# Shaping a nanobody against an edge strand and its neighboring helices

The target is a beta-lactamase hydrolase domain-containing protein from Corallococcus, and the sequence shown may be only one domain of it. The binder is a nanobody, a single antibody domain that reaches its target mainly through three loops, CDR1, CDR2 and CDR3. Every structure and every binding effect described here was computed, not measured in a laboratory.

Target sequence: MATERIKLGERWTVELSQPTRERVEALAAEGFRSLVNLRTSEEVGQALSPDEEGAVARQHGLQYLHMPVPPSNLGTEAARKFDEAVARLPAPTLVHCASGRRAGLLTLTQVARAEGLSGDDAVARAERLGIELNDQAKSILRQYADGEGRR

Starting binder sequence: QVQLVESGGGLVQAGGSLRLSCAASGSSFRIYFTGWYRQAPGKERELVAAIDSNGITSYADSVKGRFTISRDNAKNTVYLQMNSLKPEDTAVYYCNFLLGREGRIFERLRDYWGKGTPVTVSS

This is the structural model for those sequences.
């Protein structure tokens, strides 16, 4: 069964699904140094809980961050917290949630700031890459990319 | 459309050797990662050996020194040389290619999996 990822420069890769145990075990061999999981512990359909995923990731030499982001909590504050949480993670980093929407949005906020993209340019980038953003997510991305120092 | 064709499995006595191959066919693609996984009955699939886009190899601890992964980029083929086989190496072996479109900094990558080739190591 084919799964997809979107590579965003040298630092970031967004998983468009949630990784299986076997995929987590392979990430270091693929060259990743860090894994970020945005799922909450209460989400259904998880092959590995966030704690189990972290154990597997660390066993295989990855730095692991569980930063739960409920979909209802997406916003510029979540983007700011994500920025802080990932600041010291070694690259390359794989970021996932359940379907890639949260991971795509939050990672794009970082790419937009790092590359100096306007909000409109960040949304255009997402569209070219095929990252699904609804109108609320596009507004969040625009707001964060156009804003300054929101810590 | 990408198809993976695996071969080289079979029955072998402990201490013996086998060489698996896996060829990727299809339209233009860039190989980002390729590896061999195995799944014993009742167990989860595990990564055995891998080679990345830069040619860096890695191995599961259980096979280090016995298995060697290599590739032929002209044929889009990856090989797994398995020496000093043990009964615990008995499994279905799957090749995996992570492929993307050539030439872009931002690219979509997709996993492709072979159908699996059985390896049985008798004691």
């Amino acid at each position: 069964m084919a799964t997809e990822r979107i590579k965003l420069g040298e630092r970031w890769t967004v998983e468009l699904s949630q990784p299986t145990r076997e995929r987590v075990e392979a990430l270091a061999a693929e060259g990743f140094r860090s894994l970020v999981n945005l799922r909450t512990s209460e989400e259904v359909g998880q092959a590995l809980s966030p704690d189990e995923e972290g154990a597997v990731a660390r066993q295989h030499g990855l730095q692991y961050l569980h930063m739960p982001v409920p979909p209802s909590n997406l916003g510029t504050e979540a983007a700011r917290k994500f920025d802080e949480a990932v600041a010291r993670l070694p690259a390359p980093t794989l970021v996932h949630c359940a379907s890639g929407r949260r991971a795509g949005l939050l990672t794009l906020t970082q790419v937009a700031r790092a590359e100096g993209l306007s909000g409109d340019d960040a949304v255009a980038r997402a569209e070219r890459l095929g990252i699904e953003l609804n109108d609320q997510a596009k507004s969040i991305l625009r707001q964060y990319a156009d804003g300054e120092g929101r810590r | 459309q990408v198809q993976l064709v695996e071969s080289g499995g079979g029955l072998v006595q402990a201490g013996g050797s086998l060489r698996l191959s896996c060829a990727a066919s299809g339209s233009s693609f860039r190989i980002y990662f390729t590896g061999w996984y195995r799944q014993a009955p009742g167990k989860e699939r595990e990564l055995v050996a891998a080679i990345d886009s830069n040619g860096i190899t890695s191995y599961a601890d259980s096979v280090k020194g016995r298995f060697t992964i290599s590739r032929d980029n002209a044929k889009n083929t990856v090989y797994l040389q398995m020496n000093s086989l043990k009964p615990e190496d008995t499994a279905v072996y799957y090749c995996n290619f992570l492929l993307g479109r050539e030439g872009r900094i931002f690219e979509r990558l997709r996993d492709y999996w072979g159908k699996g080739t059985p390896v049985t190591v008798s004691s």

Residues are numbered sequentially along each chain, so the binder's numbers do not follow an antibody numbering scheme.

## The site and the starting interface

The modelled site has three parts. One is a target strand, E4 to K7, with the loop residues A2 and T3 before it. Another is a helical surface that includes E22, R23, A26, A29 and E30. The third is a short helical patch at R128 and L129.

In the starting model, the binder's CDR3 lay along the strand. The backbones of its E107, L109 and D111 hydrogen-bonded with the backbones of target K7, R5 and T3, much as neighboring strands pair in a sheet. Between them, binder R108 and R110 formed salt bridges with target E4, and D111 formed one with target R23. In CDR1, F33 sat against A29 and E30 of the target, while Y32 rested on K7. Framework residues Y37 and L47 covered A26, and R45 lay against E22.

## CDR3 along the strand

Trial 1 tested the replacement L109T. In the starting design, L109 paired with target R5 through its backbone and also laid its side chain against that residue. The variant ranked worse, so the starting design remained the incumbent. T109 was not placed with confidence, so its contacts cannot be read. Threonine is smaller and more polar than leucine, which may have cost some greasy contact here.

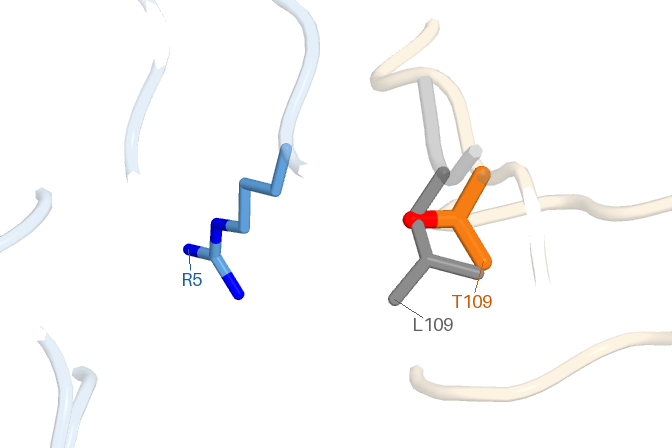
L109T in CDR3, with the old side chain in gray, the new one in orange and target residue R5 in blue, the variant laid onto the earlier design's pose. Throughout, dashed lines are the polar contacts of just the one model drawn; the discussion ignores those that don't recur across predictions.

Trial 2 tested R104G, near the outer end of the CDR3 stretch. R104 had no lasting contact with the target. The modelled interaction got much stronger, and the G104 design became the incumbent. G104 itself only grazed target K7, but the neighboring I105 now paired with the backbone of target G9 and touched E10. Glycine has no side chain and bends easily, so it may have let the loop settle closer to the target.

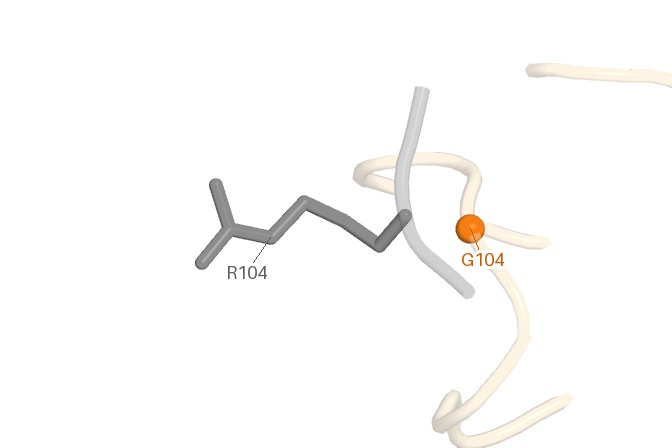
R104G in CDR3, with no target residue close enough to be drawn.

Trial 3 tested R110F. In the incumbent, R110 lay against target E4, an acidic residue. The replacement brought a predicted loss, and R110 was kept. F110 still touched E4, and D111 gained a contact with T3, while I105 let go of E10. Phenylalanine can cover E4 but cannot offer it a positive charge, a plausible reason for the lower rank.

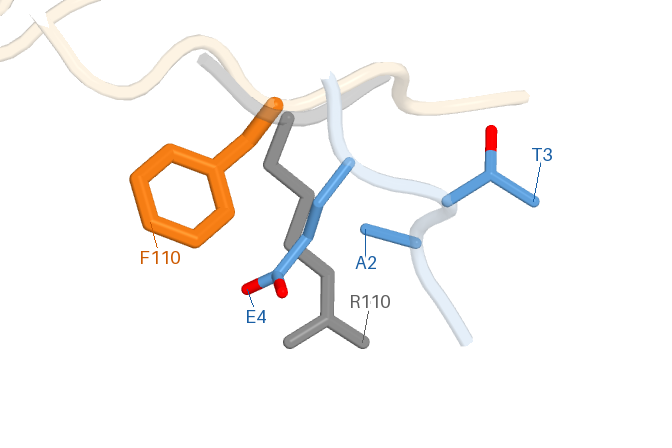
R110F in CDR3, with target residues A2, T3 and E4.

Trial 4 tested F106L. F106 reached into a broad patch of the target formed by L8, G9, V111, E115 and R125. The variant ranked lower, and F106 stayed in the incumbent. L106 contacted target L129 instead. Elsewhere, binder R45 lost its salt bridge with E22, and I105 lost both its backbone pairing with G9 and its contact with E10. Leucine is smaller than phenylalanine and has no aromatic ring, so it probably could not fill the same patch.

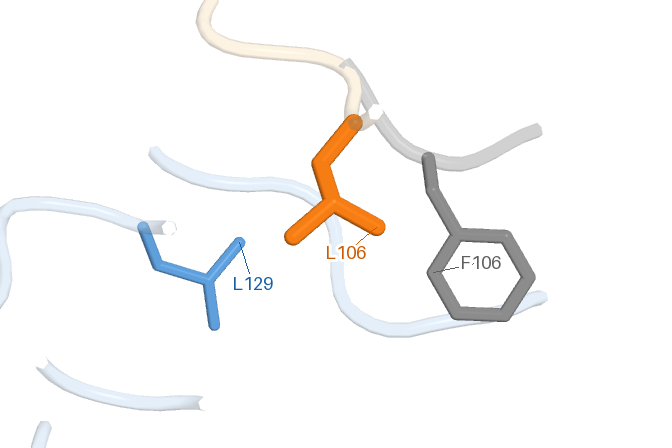
F106L in CDR3, with target residue L129, the old binder laid onto the new pose.

Trial 5 returned to position 104 with G104D. The incumbent's G104 did no more than graze target K7. With aspartate there, the modelled interaction got much weaker, and the glycine was retained. D104 made no lasting contact, even though its negative charge might have been expected to suit the positive K7. I105 also lost its contact with E10, and F106 its contact with G9. As with the original arginine, a side chain at this point may simply restrict the loop.

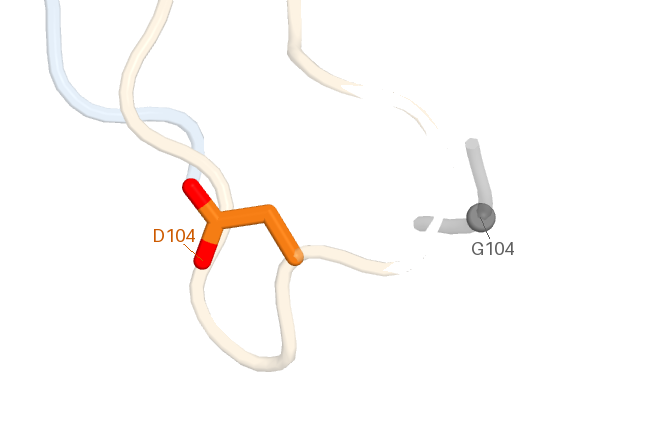
G104D in CDR3, with no target residue close enough to be drawn, the old binder laid onto the new pose.

Trial 6 tested R110L, replacing the arginine beside target E4 with an uncharged, greasy residue. This too ranked worse, and the incumbent did not change. L110 kept a contact with E4, while the salt bridge between binder R45 and target E22 disappeared from the model. Leucine, like phenylalanine in trial 3, gives E4 no opposite charge, which fits the predicted loss.

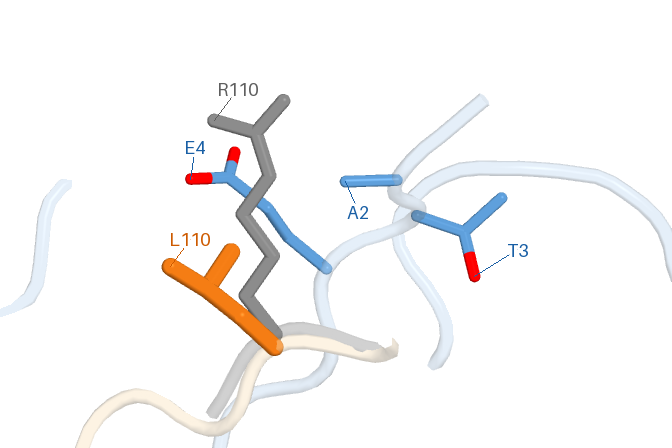
R110L in CDR3, with target residues A2, T3 and E4.

Trial 7 tested D111V. D111 did several jobs at once: it paired with the backbone of target T3, made a further hydrogen bond to T3, and formed a salt bridge with R23. The replacement gave a predicted loss, so D111 stayed. V111 of the binder kept the backbone pairing and rested against T3, but the bond to R23 was gone, and I105 no longer touched E10. Valine has no charge to set against the positive R23, the likeliest reason for the drop.

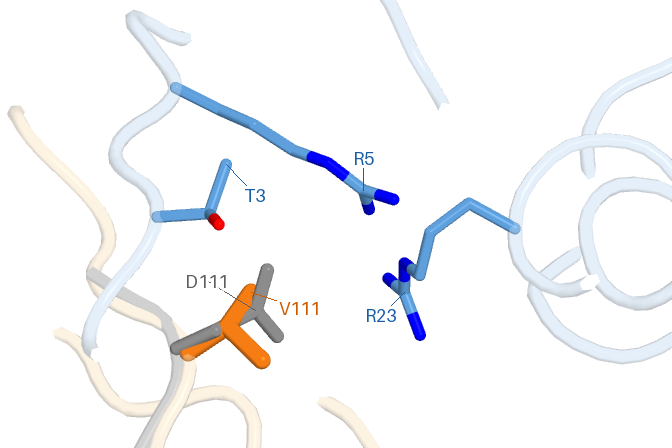
D111V in CDR3, with target residues T3, R5 and R23.

Trial 8 tested L109I. At this stage, L109 was pairing with the backbone of target R5. The replacement ranked better, and the incumbent now carried G104 and I109. I109 kept the pairing and added a contact with K7. Binder L98 also gained a contact with E30, although D111 lost a hydrogen bond to T3. Isoleucine is as greasy as leucine, and its branched shape favors an extended strand. Threonine is branched too, so the result of trial 1 suggests that the greasy character matters as well.

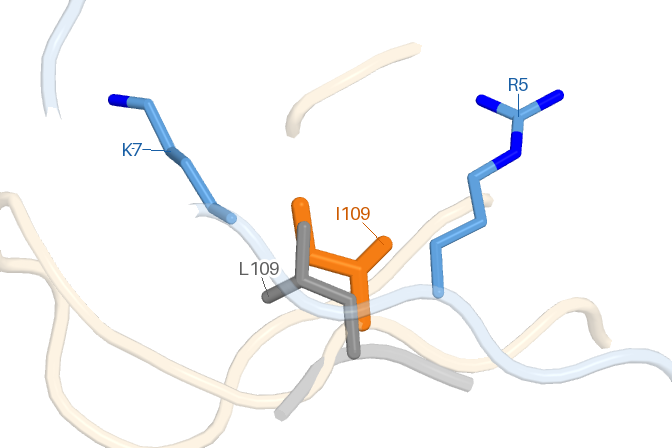
L109I in CDR3, with target residues R5 and K7.

Trial 9 tried R110F again, now beside I109. In this incumbent, R110 both touched target E4 and formed a salt bridge with it. The phenylalanine again ranked worse, and R110 was kept. F110 still lay against E4, and binder R108 gained a hydrogen bond to the backbone of G130, which did not make up the difference. The missing positive charge remains the simplest explanation.

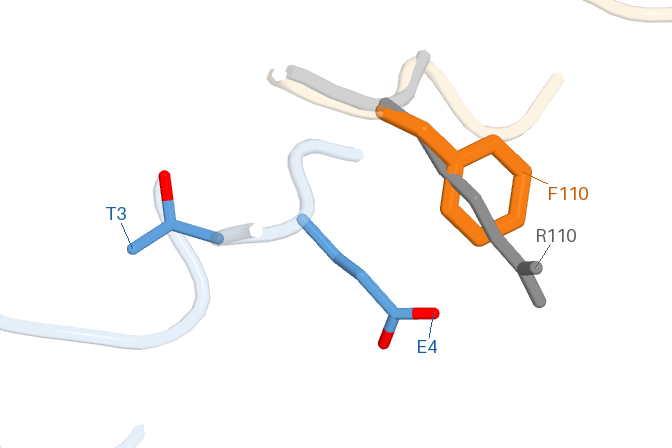
R110F in CDR3 of the design carrying I109, with target residues T3 and E4.

## CDR2 above the alanine surface

Trial 10 moved to CDR2 with S58R. The small S58 just brushed target A29. Arginine led to a large predicted loss, and S58 stayed in place. R58 did make more contact than serine, lying against A28 and A29. Yet alanines offer nothing to pair with a positive charge, so a long, charged side chain may be poorly matched to this surface.

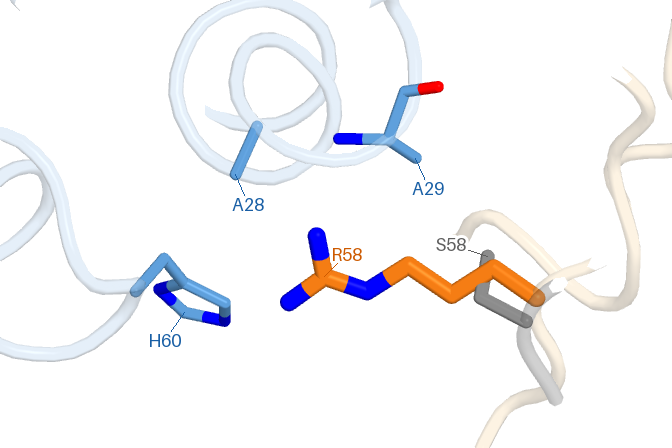
S58R in CDR2, with target residues A28, A29 and H60.

Trial 11 tested D52T in the same loop. D52 lightly touched target A29, E30 and G31. The variant ranked lower, leaving the incumbent unchanged. T52 kept its light touch on A29 and E30 but not on G31. Farther away, D111 gained a hydrogen bond to T3, and R45 lost its salt bridge with E22. These mixed changes do not clearly explain the result, especially since removing a negative charge near E30 might have been expected to help.

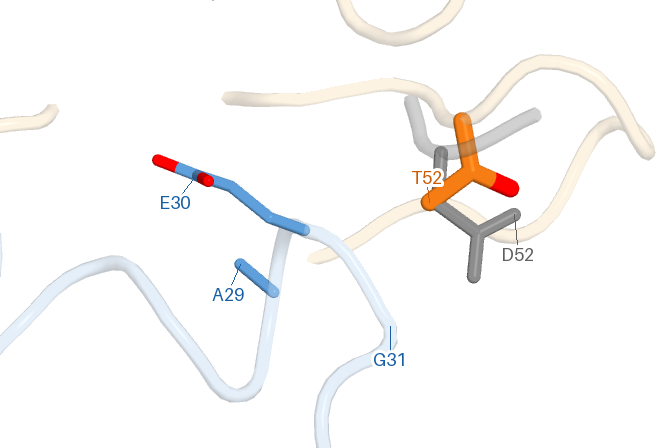
D52T in CDR2, with target residues A29, E30 and G31.

## The outer end of CDR3

Trial 12 tested I105V. I105 paired with the backbone of target G9 and rested against it. The replacement left the predicted ranking about the same, and the incumbent kept its isoleucine. V105 made the same two kinds of contact with G9, while D111 gained a hydrogen bond to T3. Valine is only slightly smaller than isoleucine and equally greasy, which fits a nearly neutral exchange.

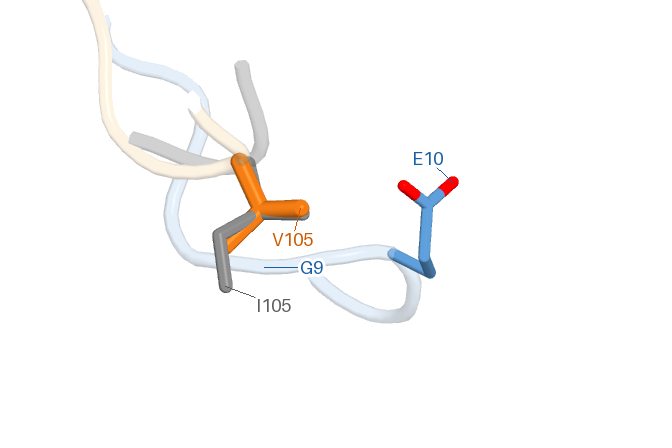
I105V in CDR3, with target residues G9 and E10.

## CDR1 against the helix

Trial 13 tested F33I. The aromatic side chain of F33 lay against target A29 and E30. Isoleucine made the modelled interaction much weaker, and F33 was retained. The model did not settle on a trustworthy placement for I33, so no new contacts can be described. Isoleucine is greasy but lacks the broad, flat ring of phenylalanine, which may be what this surface needs.

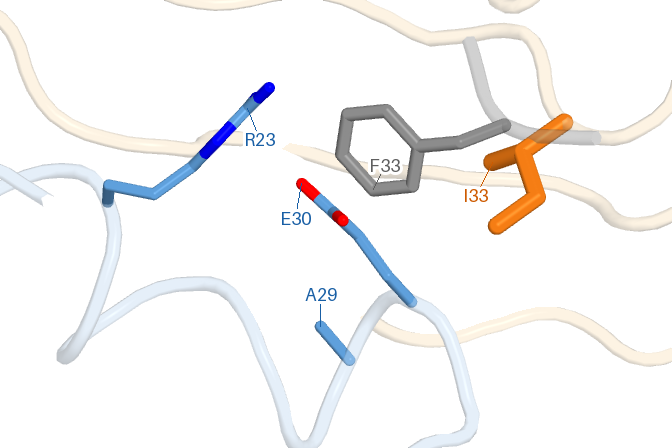
F33I in CDR1, with target residues R23, A29 and E30.

## CDR3 beside the L129 patch

Trial 14 repeated F106L, this time with I109 in place. F106 now touched target L8, G9, V111, E115, R125 and L129. Here the leucine ranked better, and the incumbent now carried G104, L106 and I109. L106 itself kept no lasting contact. Instead, I105 moved against L129, and E107 gained contacts with K7 and L129. In exchange, I105 gave up its pairing with G9, and I109 its contact with K7. The smaller leucine may have made room for its neighbors. The incumbents of trials 4 and 14 differed only at position 109, but the contacts do not show why that reversed the outcome.

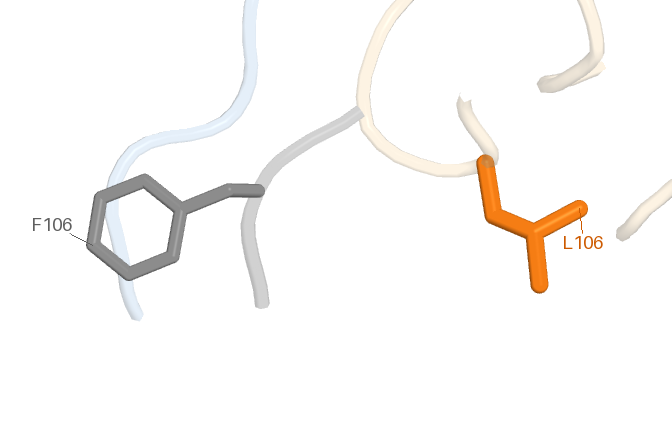
F106L in CDR3 of the design carrying I109, with no target residue close enough to be drawn, the old binder laid onto the new pose.

Trial 15 tested E107D. E107 paired with the backbone of target K7, and its side chain lay against K7 and L129. Shortening it caused a large predicted loss, and E107 was kept. D107 held on to the backbone pairing but lost both side-chain contacts. Aspartate has the same charge but is shorter, so reach appears to matter here.

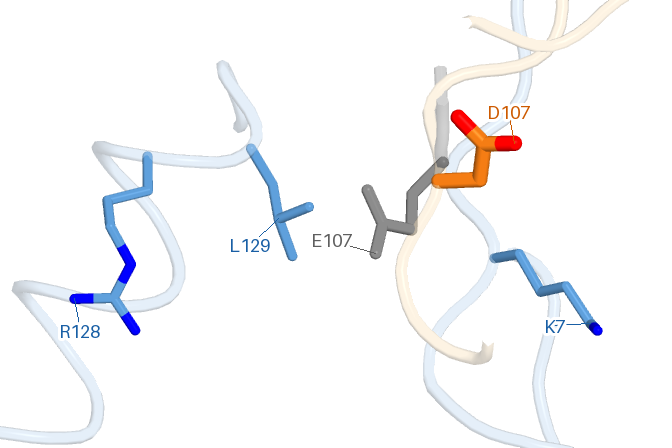
E107D in CDR3, with target residues K7, R128 and L129.

## CDR1 once more

Trial 16 tested F33V. F33 still rested on target A29 and E30. Valine ranked far worse, and the phenylalanine stayed. V33, like I33 before it, had no reliable placement in the model. Both are greasy but neither is aromatic, which again points to the ring.

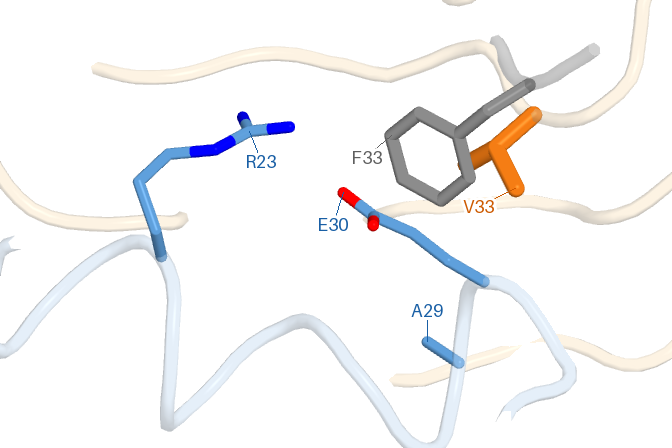
F33V in CDR1, with target residues R23, A29 and E30.

## The best design overall

The best design was the one set in trial 14, which differs from the start by R104G, F106L and L109I. It was predicted to bind far better than the starting design, and its modelled interface was confident.

Final binder sequence: QVQLVESGGGLVQAGGSLRLSCAASGSSFRIYFTGWYRQAPGKERELVAAIDSNGITSYADSVKGRFTISRDNAKNTVYLQMNSLKPEDTAVYYCNFLLGREGGILERIRDYWGKGTPVTVSS

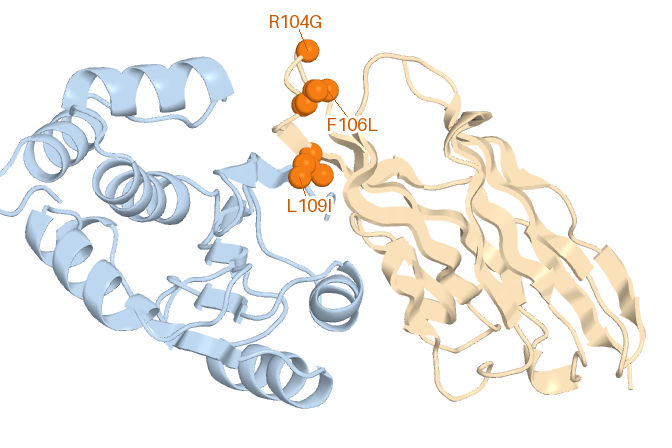
The whole final complex, with the target in pale blue, the binder in pale orange and the side chains that differ from the start as orange spheres.

## What this target wants from a binder

The predictions favor a CDR3 that runs along the target's E4 to K7 strand, pairing backbone to backbone. Position 109 favors a greasy, branched isoleucine over leucine, and threonine did poorly there. Position 110 favors a positive charge beside E4, since two uncharged greasy residues ranked worse. Position 111 favors aspartate, which can meet R23, and position 107 favors glutamate, long enough to reach K7 and L129.

Position 104 favors bare glycine, as both charged residues modelled there ranked far lower. Position 105 tolerates either isoleucine or valine, at least with F106 in place. At 106, leucine helped only once I109 was present, so that preference depends on its surroundings.

On the helix, position 33 favors phenylalanine over smaller, non-aromatic greasy residues. In CDR2, the predictions favor a small residue at 58 over a long, charged one near the alanines, and aspartate over threonine at 52, for reasons that remain unclear.